Client: The target is UreE, the urease accessory protein from Pseudomonadota.
Target sequence: MSSSLIRATKVIRRDALSGEIVDRIVLDHGDRHRRRMAMRGVGGLSFLLDLPAPTVLDDGDALVLQDGRLVWVEAAPERLLEIRAADDLALKRLIWHIGNRHIPAEIGTDAVHIAYDHVLAEMVRGLGGTAEPVERPFRPEGGAYAGEAAGHHHGHGHAHDHGHDHPHPHSHGAVSG
Binder sequence, the starting baseline, 63 residues: MEPVFHQIYKEFFKEFFSERGFNVVGDRVEGIELTPEAVLRLDDALEPIDDKSPEELIAILKQ

Folding the sequences together gives this model.
């Protein structure tokens, strides 16, 4: 029946927003770096993200539909471990161990966040840190490795991809199935 | 795959192949049905940094 596909072809950053927001899309960190992806907003609008190049979508950005209306991007809360340590040096050492295992991490001043994993929680505790489950948006370091991972590591079903995480490559976030 | 996403991907790929001169009839491209599994394979093959030709995508559909 429907012959006309609604597409979002452009991203406006949060500090440049101008226009009518008609829906909101909630995306985890894996879904916030895509060129193309089918989406459904929380208000029910279905559309195709169809960008000219892979683009990182940040919390507060907007997707521009072809008719000029906007869809607000919200970073989804994800199940993470909040890692803390007794002092700064101890935290630095935990970060080193996490990096040595190639675990994606969001590094903050007083805590580090990684995707929830029971085994990693025990490792952190064994190294003297604390690891508590939390629900919050995840913005892992993209750093110097981001380009390399994107280009060559994609097919690596290596240890890292277990992660952490979501074994759901669909990434559409919609759960009604 | 949720039905609405399957429909979105079907419409995209039907247009994609039709624009490139392939035979698109209903939900079939060159006689091959665009099942949820097929559209996921096609979408995965069109990674952001990997441009597959339409011929390569047809080969993927034939898997």
């Amino acid at each position: 029946m429907s012959s006309s596909l609604i597409r979002a072809t452009k991203v406006i950053r949060r500090d440049a927003l101008s226009g009518e927001i008609v829906d909101r899309i909630v995306l985890d960190h894996g879904d916030r770096h895509r060129r193309r992806m089918a989406m459904r907003g929380v208000g029910g609008l279905s559309f195709l993200l169809d960008l000219p190049a892979p683009t990182v979508l940040d919390d507060g950005d907007a997707l521009v539909l072809q008719d000029g209306r906007l869809v607000w991007v919200e970073a989804a809360p994800e199940r993470l471990l909040e890692i803390r340590a007794a002092d700064d040096l101890a935290l630095k050492r935990l970060i080193w161990h996490i990096g040595n295992r190639h675990i994606p991490a969001e590094i903050g001043t007083d805590a580090v966040h990684i995707a929830y994993d029971h085994v990693l929680a025990e490792m952190v505790r064994g190294l003297g840190g604390t690891a508590e489950p939390v629900e919050r948006p995840f913005r892992p370091e993209g750093g110097a490795y981001a380009g390399e991972a994107a280009g060559h590591h994609h097919g690596h079903g290596h240890a890292h991809d277990h992660g952490h995480d979501h074994p759901h490559p669909h990434s559409h976030g919609a759960v009604s199935g | 795959m949720e039905p609405v996403f399957h429909q979105i991907y079907k419409e995209f790929f039907k247009e994609f192949f039709s624009e490139r001169g392939f035979n698109v009839v209903g939900d079939r491209v060159e006689g091959i049905e665009l099942t949820p599994e097929a559209v996921l394979r096609l979408d995965d093959a069109l990674e952001p940094i990997d441009d597959k030709s339409p011929e390569e995508l047809i080969a993927i559909l034939k898997q």
Every statement about binding here comes out of a computer model, as do the structures; none of it has been measured in a laboratory.

Client: Take F5→Y first. What does F5 do in the baseline, and what happens when it gains a hydroxyl?

Consultant: F5 sits on the binder's first helix and lies against the target's A38, M39, R40 and A174. With tyrosine there, the design is predicted to bind worse, so the baseline keeps F5. The model doesn't place Y5 with confidence, so its new contacts can't be read. A likely reason is that the added polar group suits this largely nonpolar spot poorly.

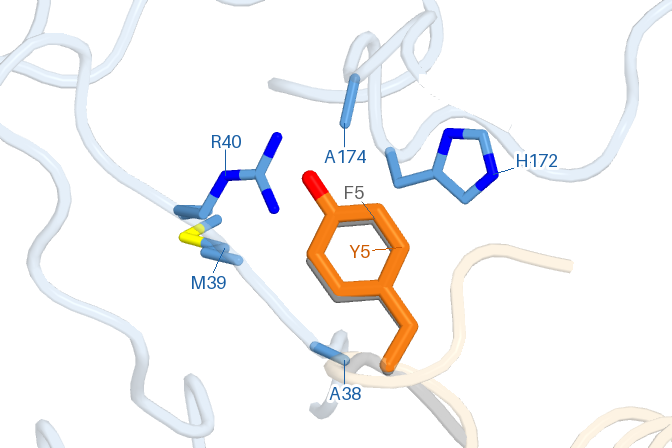
Close-up of F5→Y laid onto the earlier design's pose, with the old side chain in gray, the new one in orange and the target's A38, M39, R40, H172 and A174 in blue. The close-ups each come from a single predicted structure, whose polar contacts are dashed; the text follows the consensus of the predictions, so the two can differ.

Client: Y9→F is the reverse swap, one helical turn along. What is Y9 touching?

Consultant: Its side chain hydrogen-bonds to the backbone of the target's A38 and also rests against that residue. The phenylalanine design is predicted to bind far worse, and Y9 stays. No trustworthy placement comes back for F9. Phenylalanine is tyrosine without the hydroxyl, so it can't make that side-chain hydrogen bond, which probably accounts for much of the drop.

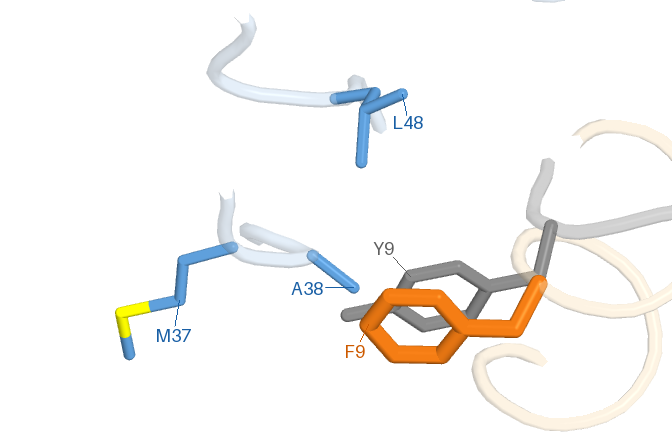
Close-up of Y9→F, with the target's M37, A38 and L48 drawn.

Client: Now the loop after the second helix: E47→P. Does E47 hold on to anything?

Consultant: Not steadily, in this baseline. The mutation is nonetheless predicted to make the design bind worse, and it is dropped. The model is unsure where the proline variant sits, and the contacts don't explain the result. Proline does restrict the backbone, which may not suit this loop.

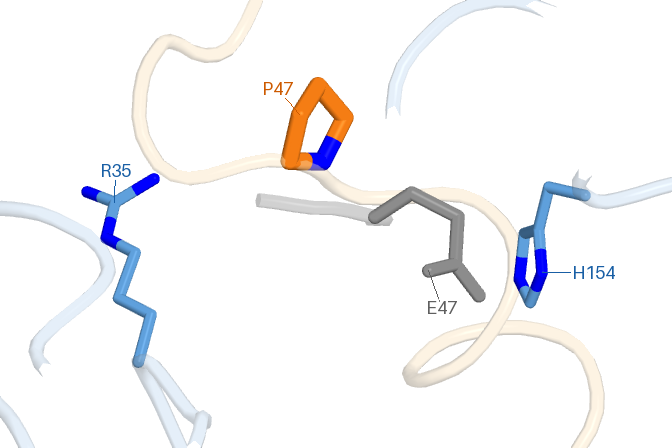
Close-up of E47→P laid onto the earlier design's pose, with the target's R35 and H154 drawn.

Client: At the binder's start, E2→D keeps the negative charge but shortens the side chain. What is E2's role?

Consultant: E2, in the leading loop, forms a salt bridge with the target's R40. The aspartate design is predicted to bind better, and D2 joins the baseline. D2 keeps the salt bridge to R40, while the pose shifts and contacts appear at the other end of the interface: D43 forms a salt bridge with the target's R34, the backbone of L46 hydrogen-bonds to R35, and E47 now lies against R35. Those extra contacts with arginines may explain the gain better than the conserved salt bridge does.

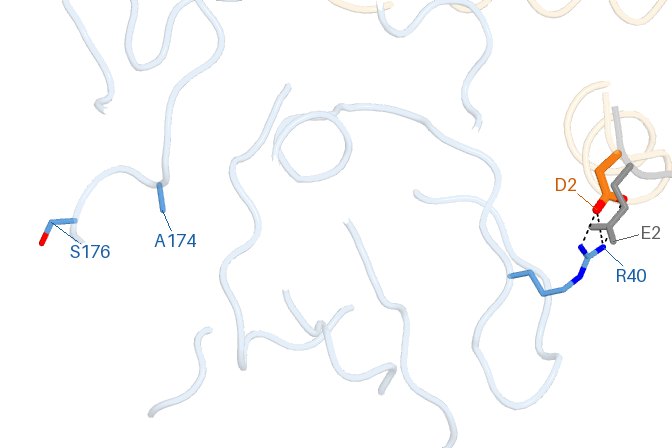
Close-up of E2→D, with the target's R40, A174 and S176 drawn.

Client: D44→E goes the other way, lengthening an acid on the second helix. Is D44 in contact with the target?

Consultant: It has no steady contact. The longer acid is predicted to bind worse, and D44 is retained. E44 finds no steady partner either. The pose moves, Y9 gains contact with the target's R36, and E47 loses a salt bridge with R34. That lost charge pairing is a plausible cause, though an indirect one.

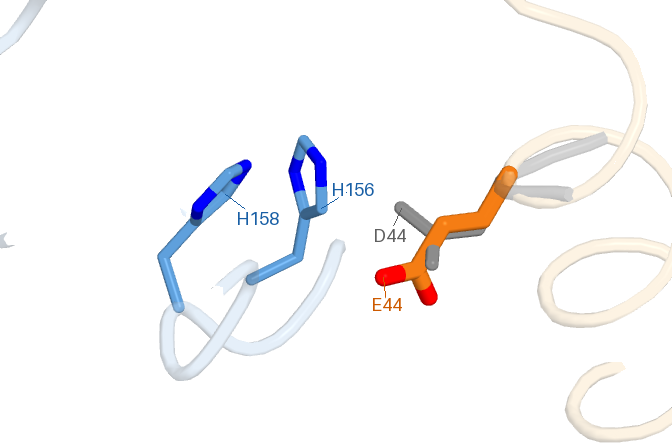
Close-up of D44→E, with the target's H156 and H158 drawn.

Client: Back to position 47, with E47→D. What does E47 do since the pose shifted?

Consultant: Much more than at the start. It forms a salt bridge with the target's R34, its side chain hydrogen-bonds to the backbone of R35, and it lies against R35 as well. Shortened to aspartate, the design is predicted to bind worse, and the glutamate remains. D47 only brushes the target's H152. Around it, D43 loses its salt bridge with R34, L46 its backbone hydrogen bond to R35, and D50 its salt bridge with R35. The charge is unchanged, so the shorter reach is the likely problem.

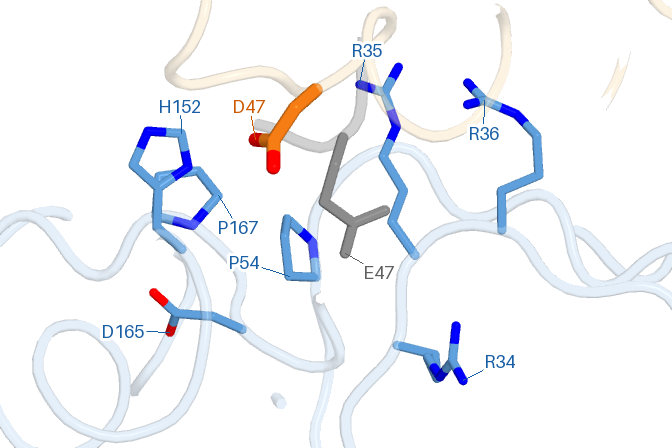
Close-up of E47→D, with the target's R34, R35, R36, P54, H152, D165 and P167 drawn.

Client: F5→E puts a charge where F5 is. Are F5's neighbors the same as before?

Consultant: Nearly: it still covers the target's A38, M39 and R40. The glutamate design is predicted to bind far worse, and F5 stays. The model gives no dependable position for E5. Placing a charged side chain against A38 and M39 probably costs more than any attraction to R40 returns.

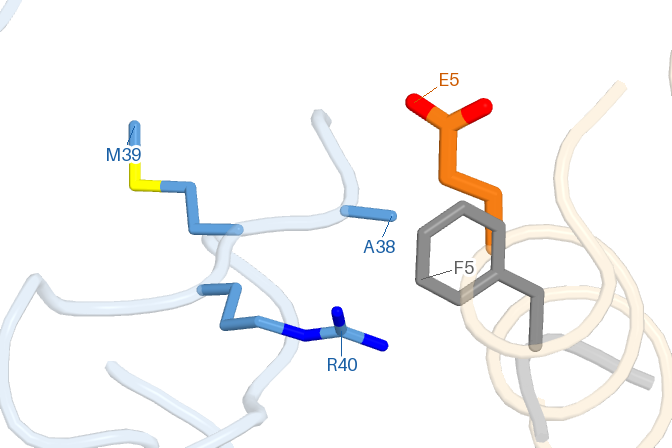
Close-up of F5→E, with the target's A38, M39 and R40 drawn.

Client: I49→S replaces a greasy loop residue with a small polar one. How close is I49 to the target?

Consultant: It only grazes R35. The serine design is predicted to bind better, and S49 enters the baseline. S49 grazes R35 just as lightly, and the shifted pose even loses the salt bridge between D43 and the target's R36. The contacts therefore don't explain the gain. One possibility is that a polar residue is simply more at ease at this lightly covered edge.

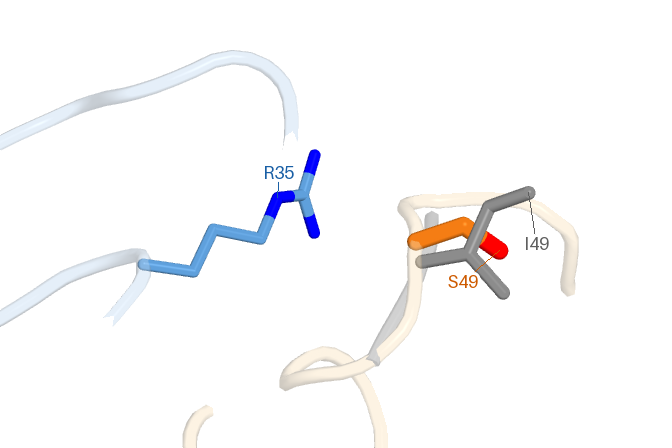
Close-up of I49→S, with the target's R35 drawn.

Client: Position 5 again, this time F5→L: still nonpolar, but smaller and without the ring. F5 is still on A38, M39 and R40?

Consultant: Yes, all three. The leucine design is predicted to bind about as well as the baseline, which keeps F5. L5 still covers the target's A38 and M39 but loses R40. This suggests that a nonpolar side chain matters more here than an aromatic one.

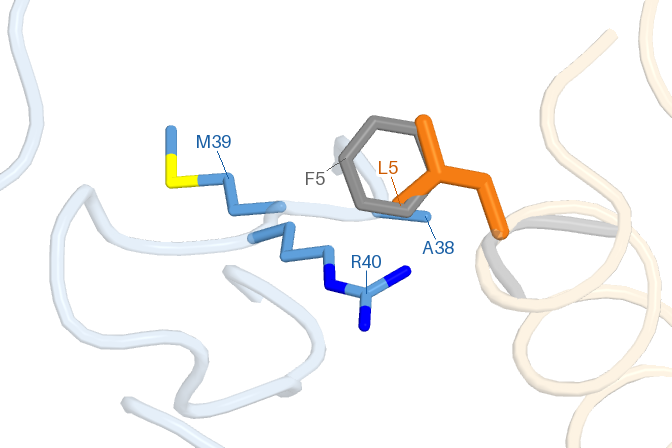
Close-up of F5→L, with the old binder laid onto the new pose and the target's A38, M39 and R40 drawn.

Client: E11→N, in the middle of the first helix, trades an acid for a neutral amide. What does E11 reach?

Consultant: It hydrogen-bonds to the target's S4. The asparagine design is predicted to bind worse, so E11 stays. N11 has no steady contact, and nearby E15 loses its salt bridge with the target's R7. Asparagine is shorter as well as uncharged, and either difference could be behind the lost hydrogen bond.

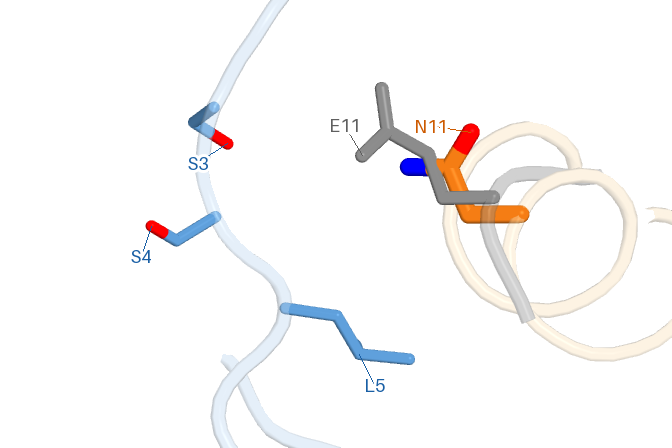
Close-up of E11→N, with the target's S3, S4 and L5 drawn.

Client: Four mutations together: V4→E/S18→E/D43→N/P48→D. What do the old residues contribute?

Consultant: V4, on the first helix, grazes the target's R40 and S46. S18 has no steady contact, D43 forms a salt bridge with R34, and P48 lightly meets R35 and P54. The combined design is predicted to bind better, and all four mutations are carried forward. E4 now forms a salt bridge with R40 and hydrogen-bonds to S46, resting against it too. The side chain of N43 gives up the salt bridge but hydrogen-bonds to the backbone of R36. E18 still has no steady contact, D48 touches no more than P48 did, and E47 lies less closely on R35. E4's new charge pairing is an attractive explanation, but nothing here separates it from the other three changes.

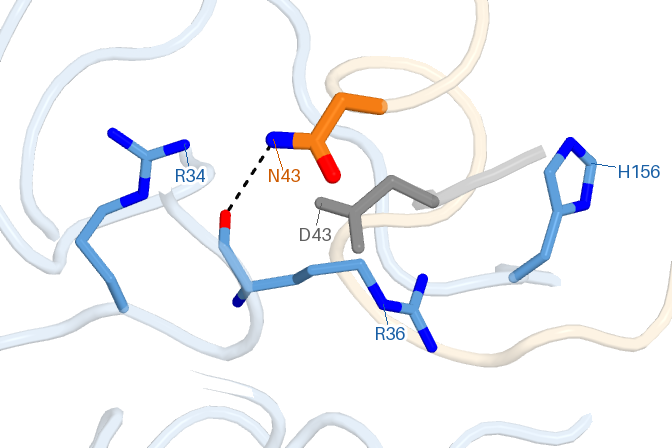
Close-up of D43→N, with the target's R34, R36 and H156 drawn.

Client: Another set of four: E4→A/F5→D/D44→S/D50→Y. Which of those positions are in contact now?

Consultant: All of them, to different degrees. E4 has its salt bridge with R40 and its hydrogen bond to S46, F5 covers A38, M39 and R40, D44 skims R34, and D50 forms salt bridges with the target's R35 and R36. The design is predicted to bind far worse, and the baseline is unchanged. None of the new side chains is placed reliably. The set removes acids that face arginines and puts a charge at position 5, which fits the drop, but the shares can't be divided.

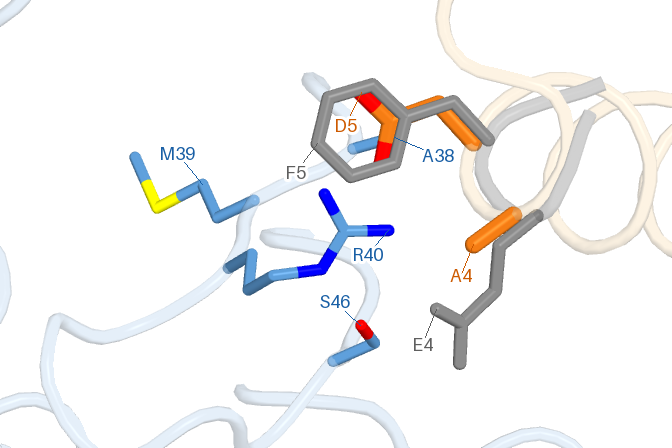
Close-up of E4→A and F5→D laid onto the earlier design's pose, with the target's A38, M39, R40 and S46 drawn.

Client: And F5→E/I8→V/F12→M/L46→Y, mostly along the nonpolar side of the first helix?

Consultant: There, I8 nestles among the target's L5, A38, S46, F47 and L48, F12 meets L5, R36 and L48, and F5 is as before. On the second helix, the backbone of L46 hydrogen-bonds to R35. This design is predicted to bind far worse and is set aside. The model can't settle on a pose. F5→E alone is already predicted to be far worse, so the set says little about the other three positions.

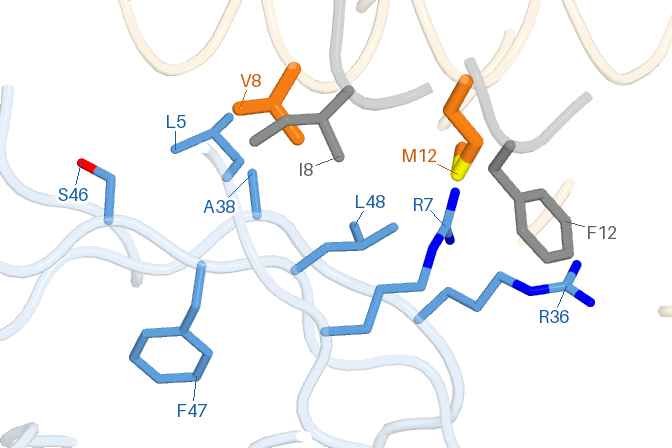
Close-up of I8→V and F12→M, with the target's L5, R7, R36, A38, S46, F47 and L48 drawn.

Client: What about F5→Y/Y9→I/E11→T/F12→W, all on the first helix?

Consultant: F5 and F12 have the contacts just described. Y9 lies against the target's M37, A38 and L48 and keeps its side-chain hydrogen bond to the backbone of A38, while E11 now only skims S4 and L5. The result is predicted to bind far worse, and the baseline holds. Again the new positions are uncertain. Isoleucine can't make tyrosine's side-chain hydrogen bond, which probably contributes, but the four effects remain mixed.

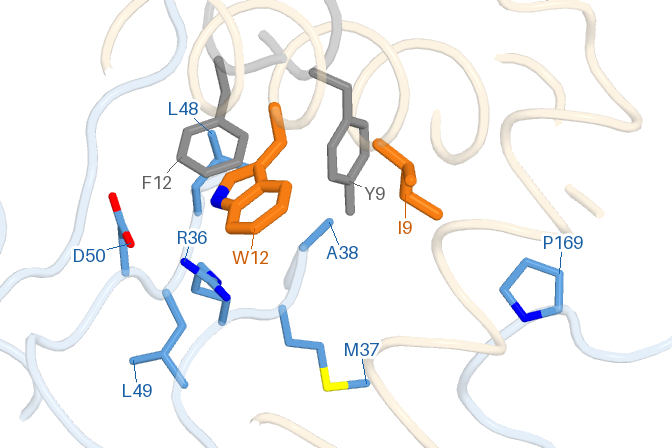
Close-up of Y9→I and F12→W, with the target's R36, M37, A38, L48, L49, D50 and P169 drawn.

Client: D2→T/E4→H/E15→L/D50→E changes four acids at once. What are they paired with?

Consultant: Arginines, in every case: D2 and E4 with the target's R40, E15 with R7, and D50 with R35 and R36. The design is predicted to bind far worse, so all four acids stay. No firm placement emerges for the replacements. Three of the changes remove an acid that faces an arginine, a likely cause, while D50→E keeps the charge and its own effect is unknown.

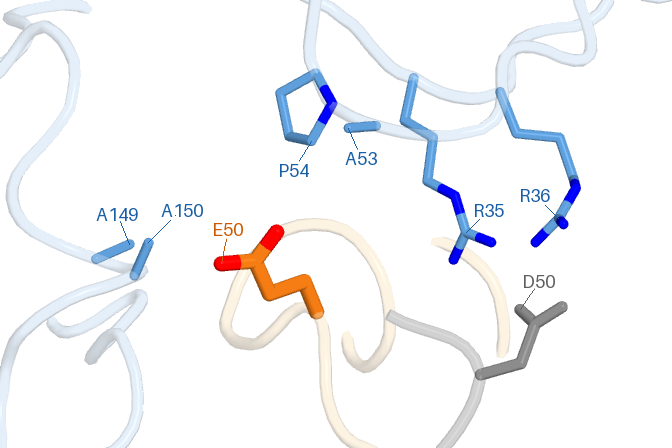
Close-up of D50→E laid onto the earlier design's pose, with the target's R35, R36, A53, P54, A149 and A150 drawn.

Client: E33→P, in the loop between the helices. Does E33 meet the target?

Consultant: It has no steady contact. The proline design is predicted to bind about as well as the baseline, which keeps E33. P33 has no steady contact either, and although the pose shifts, a near-neutral result is unsurprising so far from the target.

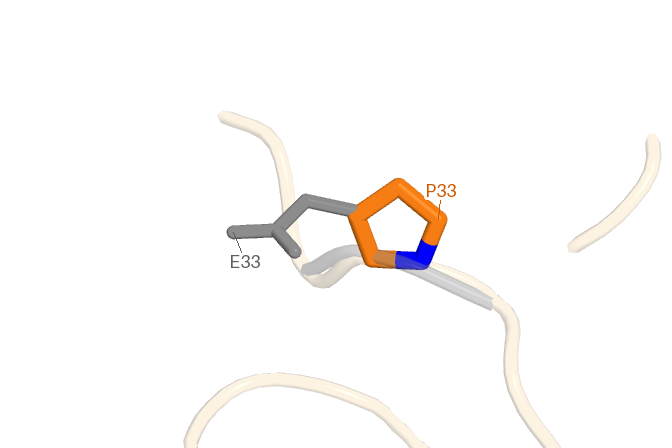
Close-up of E33→P, with the old binder laid onto the new pose and no target residue close enough to be drawn.

Client: Which design comes out ahead overall?

Consultant: The one carrying E2→D/I49→S/V4→E/S18→E/D43→N/P48→D, which is predicted to bind far better than the starting design.
Best design: MDPEFHQIYKEFFKEFFEERGFNVVGDRVEGIELTPEAVLRLNDALEDSDDKSPEELIAILKQ

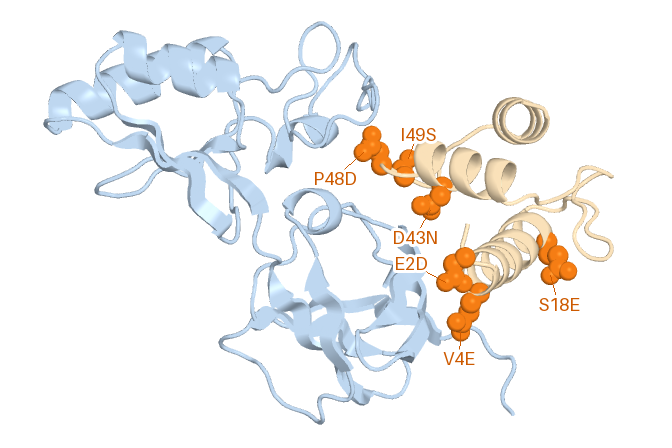
The whole final complex, with the target in pale blue, the binder in pale orange and the side chains that differ from the start as orange spheres.

Client: So what does this target want from a binder?

Consultant: The predictions favor a first helix with a nonpolar face and acids around it. Position 5 needs a nonpolar side chain: phenylalanine and leucine come out about equal, tyrosine worse, and glutamate far worse. I8 and F12 cover the target's L5 and L48, but they are changed only within groups, so their individual weight is open. Position 9 wants tyrosine, whose hydroxyl phenylalanine can't replace.

The rest of the site is rich in arginine, and acids suit it. D2 and E4 face R40, E15 faces R7, E47 faces R34, and D50 faces R35 and R36. Length matters too: aspartate is favored at 2, glutamate at 47. The cases for E4, E15 and D50 rest on combined changes and are less certain. Nor is every acid essential, since N43 sits in the best design, though it arrives with three other mutations. E11 is favored over asparagine, and serine over isoleucine at 49.

What to avoid, on these predictions, is a charge at position 5, the loss of the hydroxyl at 9, proline or a shorter acid at 47, and a longer acid at 44, even though D44 has little contact of its own.